The starting design is a 114-residue nanobody set against a mostly helical patch of a DUF7344 domain-containing protein from Halorussus. None of these binders has been made or tested, so every structure and binding effect here is a prediction.

Target, possibly one domain of the full protein: MSNGSDRTERELRALASRERRAVLEHFVATETAVADIEVLCCKVASARADGGGESPSTDPARVELHHVHLPTLADCDLVEYDSRSGTVRYKADEAVEELLAALATFEAER

Starting binder: QVQLVETGGGLVQPGGSLRLSCTASGFTGSLGLWTWYRQAPGKQRELVAVILLGVDLTNYTDSVRGRFTISRDNTKNMVYLQMNSLKPEDTAVYYCNVNGTPSWGQGTQVTVSS

Predicted starting complex, target first:
């Protein structure tokens, strides 16, 4: 039915979120393969604040990360999420990293 | 298996214009991120312009903003880069990419020289 275009479209939709890009960019910037979920909550909170102009709050960011962002990223095989240990493994490949770099230009104008 | 072909490069004087074309064979989809990059001798490949099809968003690196325009042909699987007010520092091989594919085309040489 669907081919490689469906996977690419899902990846683009997953990367359309400023918050989800901030999660992946953390791994790229630190060159780490694994992160504590609490570190990623801070990244999501900061990304939300930049878009809204309010002070960062981790409570809504934690809810979104657990229920929206990590499941979305995991469905595309961009991360592997272990809720027991509270850790996230980075799995994005070179193609996704090129997409991240290109999509970042939409934020540089703010 | 996406294959990318860049055309339209050439030799031009400062202040001149060129229009580059990118064709992506093997690409299918309703949403796509098309990118122009350039690579000058001895330098890393750098991003120039992006267009996100489906929502008609475009953006540019600061050094080309106001001079370059990325656009698409709605009737063809093609993307363009209109380059105006060209400067010697725009001299590079220009590459396009779609959806971050690791396969690159041969590129098209742009040389801006007096």
């Amino acid at each position: 039915m669907s081919n490689g275009s469906d996977r690419t479209e899902r990846e683009l939709r997953a990367l359309a979120s400023r918050e989800r890009r901030a999660v992946l960019e953390h791994f790229v910037a630190t060159e780490t393969a694994v992160a504590d979920i609490e570190v990623l909550c801070c990244k999501v909170a900061s990304a939300r604040a930049d878009g809204g102009g309010e002070s960062p709050s981790t409570d809504p960011a934690r809810v979104e990360l657990h229920h929206v962002h990590l499941p979305t990223l995991a469905d595309c095989d961009l991360v592997e999420y272990d809720s027991r240990s509270g850790t996230v493994r980075y799995k994005a490949d070179e193609a996704v990293e090129e997409l991240l770099a290109a999509l970042a230009t939409f934020e540089a104008e703010r | 298996q996406v294959q990318l072909v860049e055309t339209g490069g050439g030799l031009v004087q400062p202040g001149g214009s060129l229009r580059l074309s990118c064709t992506a064979s093997g690409f299918t989809g309703s949403l796509g991120l098309w990118t122009w990059y350039r690579q000058a001798p001895g330098k890393q490949r750098e991003l120039v312009a992006v267009i996100l099809l489906g929502v008609d968003l475009t953006n540019y690196t600061d050094s080309v903003r106001g001079r370059f325009t990325i656009s698409r042909d709605n009737t063809k699987n093609m993307v363009y880069l209109q380059m105006n007010s060209l400067k010697p520092e725009d001299t590079a091989v220009y590459y396009c990419n779609v959806n971050g594919t690791p396969s690159w085309g041969q590129g098209t040489q742009v040389t801006v020289s007096s």

Numbering is sequential along each chain, with no antibody scheme. In the binder's CDR1, S30 hydrogen-bonds to target E9, L31 rests on target L12 and R13, and L33 lies against target L99, A102, L103 and F106. The binder's V50, L52, L57 and N59, all in CDR2, gather around target F106. Each mutant is compared with the template, the best design so far.

The first mutant combines S30→D, L31→I and V55→L, and the predicted effect on binding is unfavorable. No reliable pose emerges. Aspartate may be unwelcome beside the target's acidic E9, but any of the replacements could be responsible.

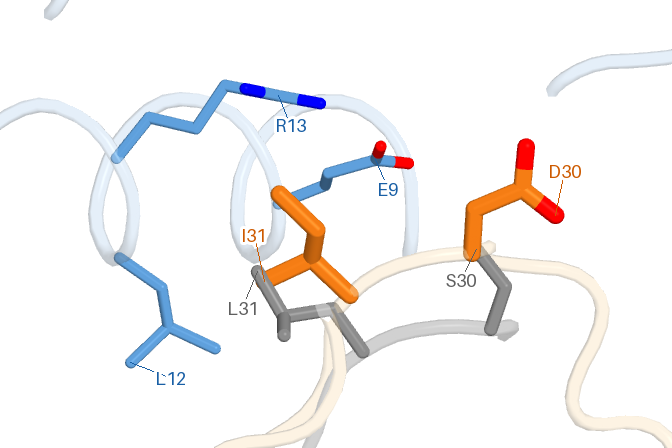
S30→D and L31→I beside target E9, L12 and R13, with old side chains gray, new ones orange and target residues blue. Dashes in these pictures mark polar contacts in a single prediction; the text follows the consensus of the predictions, so the two can differ.

With just S30→D and L31→I, predicted binding goes down. The pose is again uncertain, so changing these two CDR1 contacts is enough to unsettle this template.

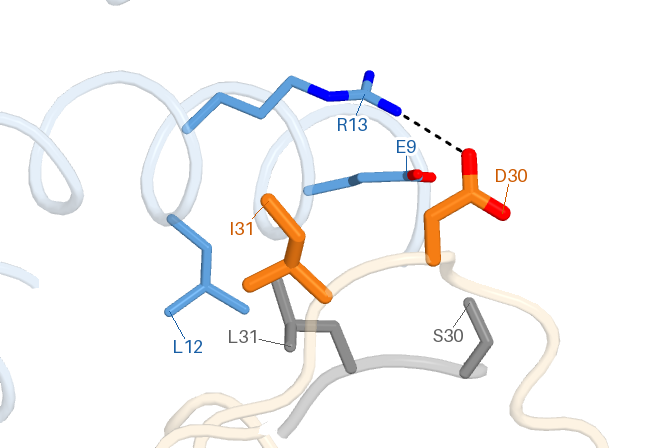
S30→D and L31→I with target E9, L12 and R13.

For W34→F in CDR1, the computed verdict is improved binding. Neither ring holds a steady contact with the target, so contacts don't explain the gain. F34 joins the template.

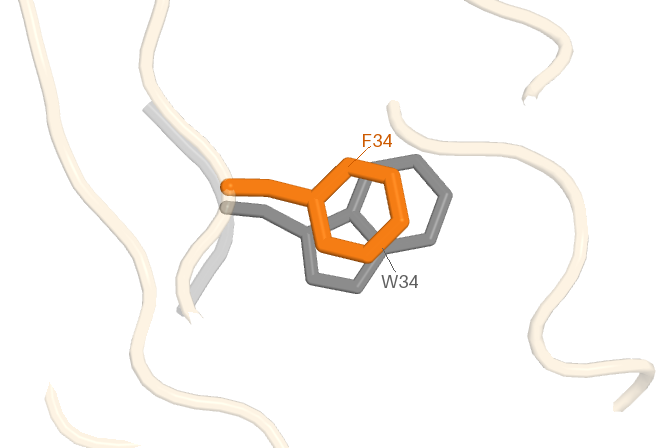
W34→F, with no target residue near enough to draw.

With V55→L alone, the model suggests the binder may well bind less avidly. This CDR2 valine has no lasting target contact, and the mutant has no dependable pose, leaving the cause unclear.

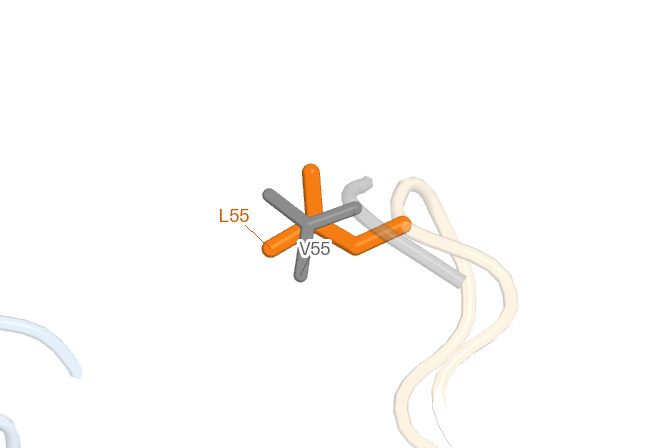
V55→L, with no target residue within drawing range.

Pairing L31→I with G100→I has a favorable predicted effect. I31 keeps leucine's packing against target E9 and L12 and adds R13, though its backbone bond to E9 goes. In CDR3, where glycine only grazed the target, I100 nestles against target E98 and L99, plausibly adding buried nonpolar surface. The pose shifts: the binder's L33 and L52 reach target L12, and its S30 trades a side-chain bond to target E9 for one to R13. Both replacements enter the template, their separate contributions unknown.

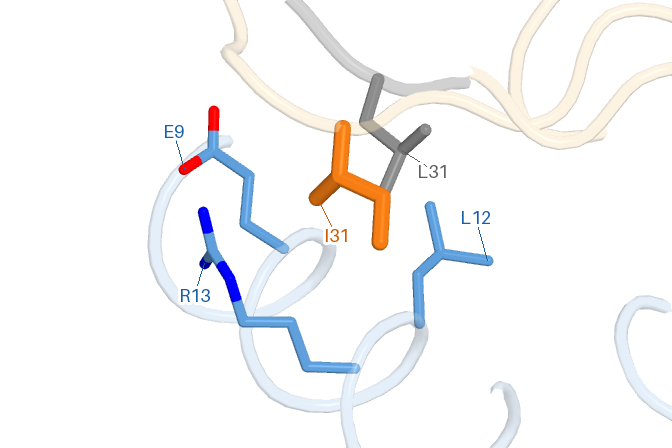
L31→I beside target E9, L12 and R13.

When V55→L is made on this template, predicted binding drops sharply. Valine now brushes target A16, but the leucine mutant yields no trustworthy pose to show what the extra carbon does.

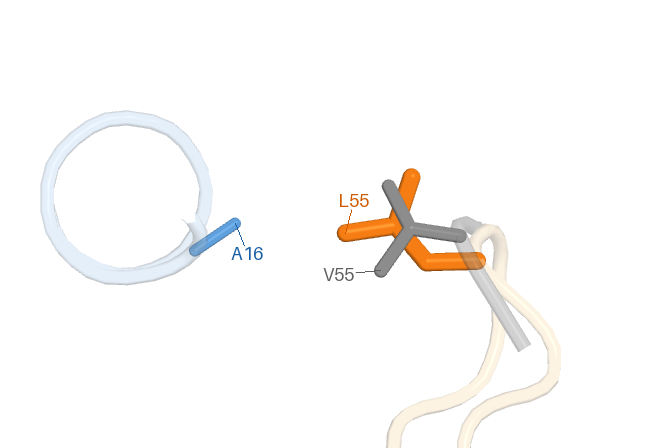
V55→L near target A16.

The computed verdict on L52→Y with L57→W is much worse binding. The binder's L52 sits against target L12, A16 and L103, while L57 only skims A16. Two large rings may crowd this spot, though the uncertain pose can't confirm it.

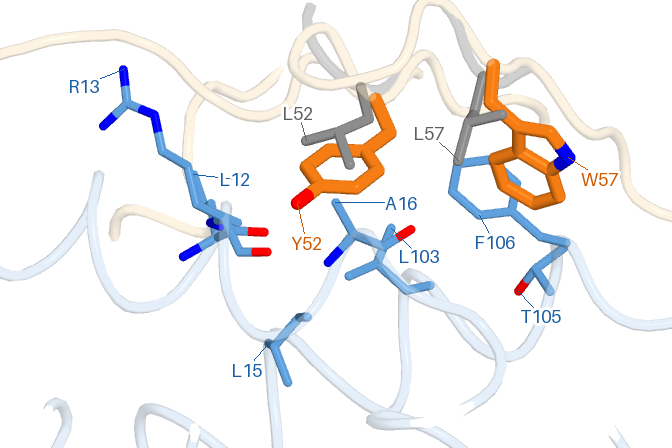
L52→Y and L57→W, overlaid on the template's pose, with target L12, R13, L15, A16, L103, T105 and F106.

With S30→D alone, the binder is expected to bind about as before. Serine's hydrogen bonds to target E9 and R13 give way to glancing contacts, suggesting they are dispensable here. The template keeps S30.

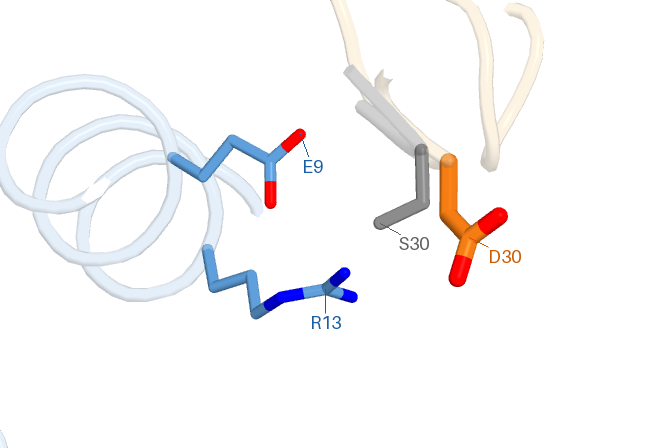
S30→D near target E9 and R13.

The predicted effect of G29→F, G32→D and N59→D is strongly unfavorable, with no settled pose. The two CDR1 glycines lie lightly against target E9 and L12, and the binder's N59 leans on target F106. Lost loop flexibility or new charges beside nonpolar residues could each be the problem.

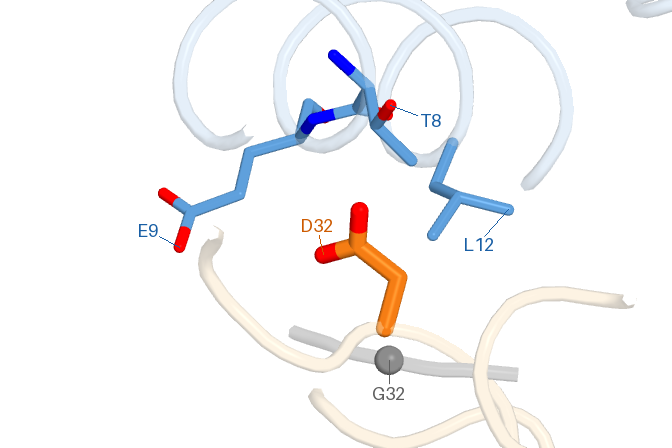
G32→D, overlaid on the template's pose, with target T8, E9 and L12.

With L52→I and V55→L, modelled binding falls steeply and the pose is unresolved. Isoleucine branches closer to the backbone, which could disturb packing on target L12, A16 and L103. But V55→L alone is already costly on this template, so I52 can't be singled out.

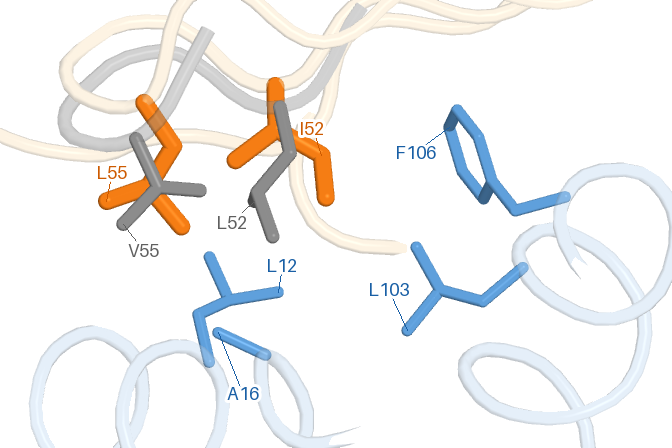
L52→I and V55→L with target L12, A16, L103 and F106.

For V50→Y, V55→L and P102→K together, the computed verdict is greatly improved binding. Where V50 only brushed target A102 and F106, Y50 packs against target L103 and F106 and hydrogen-bonds to the L103 backbone. Tyrosine suits such a site, offering a broad ring with a polar tip. L55 now lies along target R13. In CDR3, K102 forms a salt bridge with target E98, where proline had no steady partner. The binder's I100 also reaches target A102, while its S30 lets go of target R13 and its L52 of target L103.

All three replacements pass into the template. Since L55 is costly alone, its effect may depend on its companions, or they may simply outweigh it.

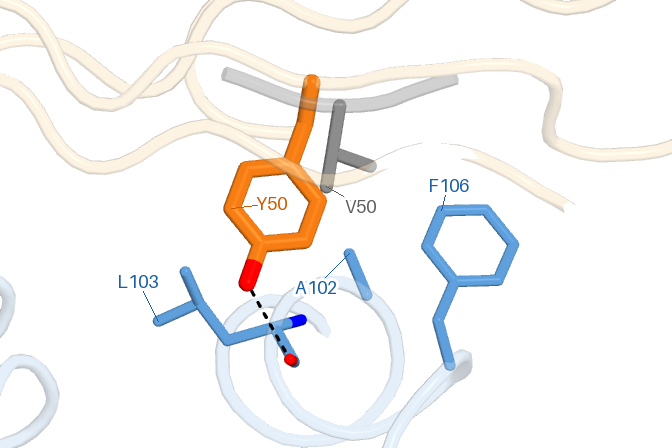
V50→Y with target A102, L103 and F106.

With K102→S, the modelled binder may well bind less avidly. Short, uncharged serine loses the salt bridge to target E98 and finds nothing in its place. This single replacement is good evidence that the lysine contributes.

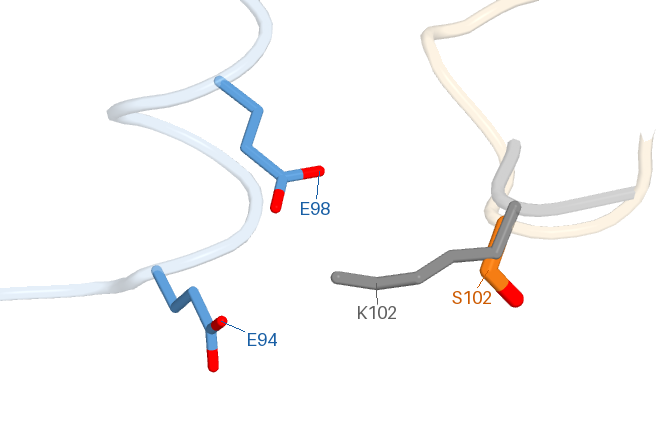
K102→S near target E94 and E98.

I31→L, G32→D and Y50→P have a strongly unfavorable predicted effect. The binder adopts a different pose: its L31 has no steady contact, D32 pairs with target R21, and P50 meets target L12. The new salt bridge apparently can't make up for the arrangement that is lost, including tyrosine's hold on target L103 and F106.

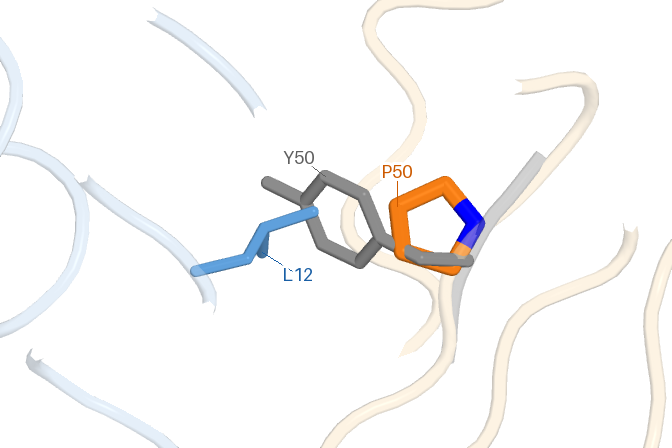
Y50→P near target L12, with the template overlaid on the mutant's pose.

With L52→I, L55→P and L57→S, predicted binding goes far down, again in a different pose. The binder's residue 52 moves from target L12 and A16 to E98 and L99, P55 loses target R13, and S57 hydrogen-bonds to target E98. Reshaping CDR2 and stripping nonpolar surface from it may remove what holds it in place.

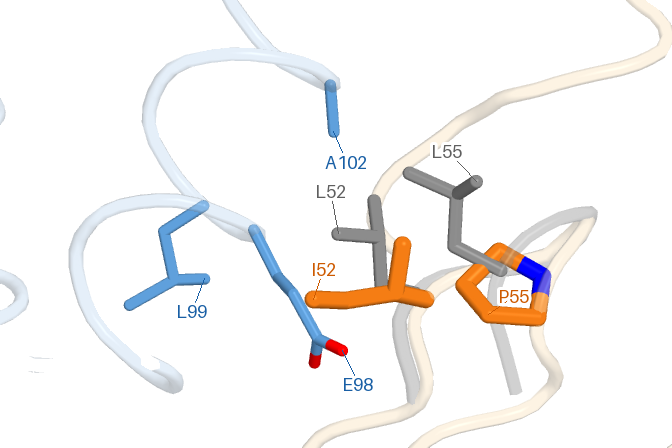
L52→I and L55→P with target E98, L99 and A102, the template overlaid on the mutant's pose.

The computed verdict on I31→T, L55→Y and N99→S is much weaker binding, without a credible pose. The binder's I31 and L55 both rest on target R13, and its N99 on target T8. Smaller polar residues at 31 and 99 may give up packing, or the ring at 55 may fit poorly.

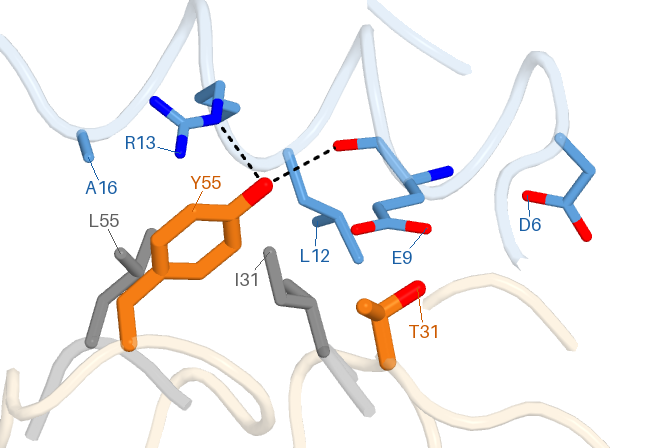
L55→Y and I31→T with target D6, E9, L12, R13 and A16.

With G29→H and Y50→V, the binder is expected to bind far less avidly, and its placement is uncertain. Valine can't supply tyrosine's ring or its bond to target L103. However, both mutants that replace G29, near target E9, fare badly, so histidine may share the blame.

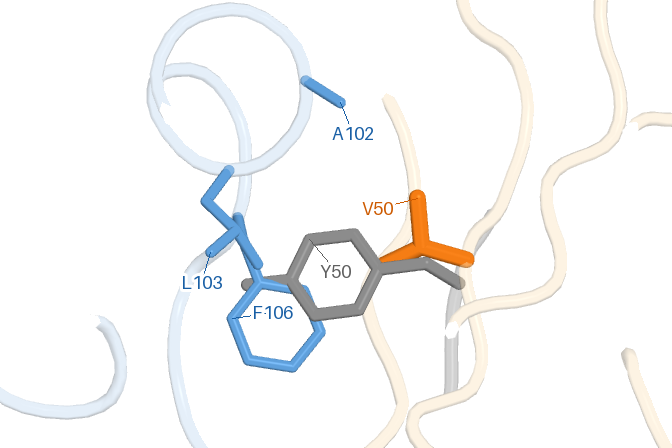
Y50→V with target A102, L103 and F106.

The predicted effect of L52→G is strongly unfavorable, and no stable pose is found. Glycine removes the side chain that lies against target L12 and A16 and may also loosen CDR2. Because it is the only replacement, the loss points directly to the binder's L52.

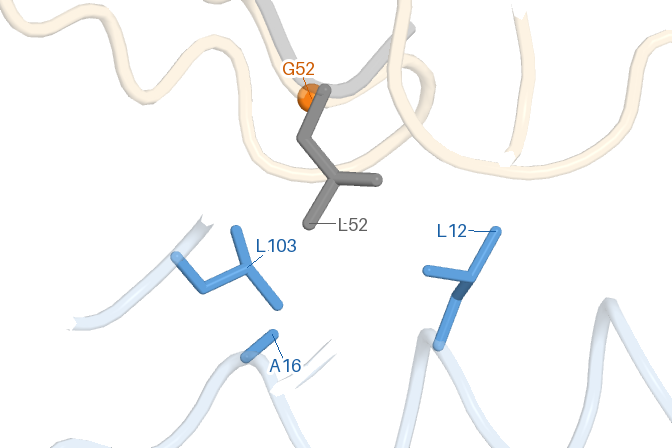
L52→G, overlaid on the template's pose, with target L12, A16 and L103.

The best design overall carries L31→I, W34→F, V50→Y, V55→L, G100→I and P102→K. It is predicted to bind far better than the start, although confidence in its interface is only moderate.

Final binder: QVQLVETGGGLVQPGGSLRLSCTASGFTGSIGLFTWYRQAPGKQRELVAYILLGLDLTNYTDSVRGRFTISRDNTKNMVYLQMNSLKPEDTAVYYCNVNITKSWGQGTQVTVSS

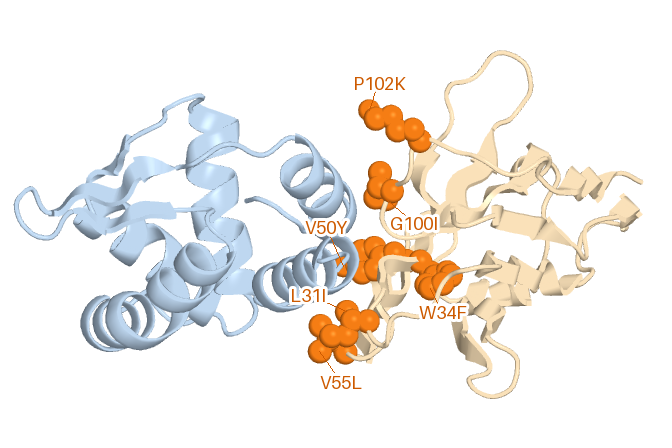
The final complex, with the target pale blue, the binder pale orange and the side chains that differ from the start as orange spheres.

For this target, the predictions favor nonpolar coverage of two stretches, T8 to A16 and E98 to F106, secured by a few polar contacts. The clearest preferences in the binder are leucine at 52 against target L12 and A16, a long positive side chain at 102 facing target E98, and, for reasons unclear, phenylalanine over tryptophan at 34. Tyrosine at 50 against target L103 and F106, isoleucine at 31 by target L12 and R13, and isoleucine at 100 over target L99 are supported only in combination. Leucine at 55 appears in an improved design only alongside Y50 and K102.

The predictions argue against removing the side chain at binder position 52 or the charge at 102. More tentatively, they discourage large rings at 52 and 57, prolines in CDR2, and replacing the CDR1 glycines at 29 and 32.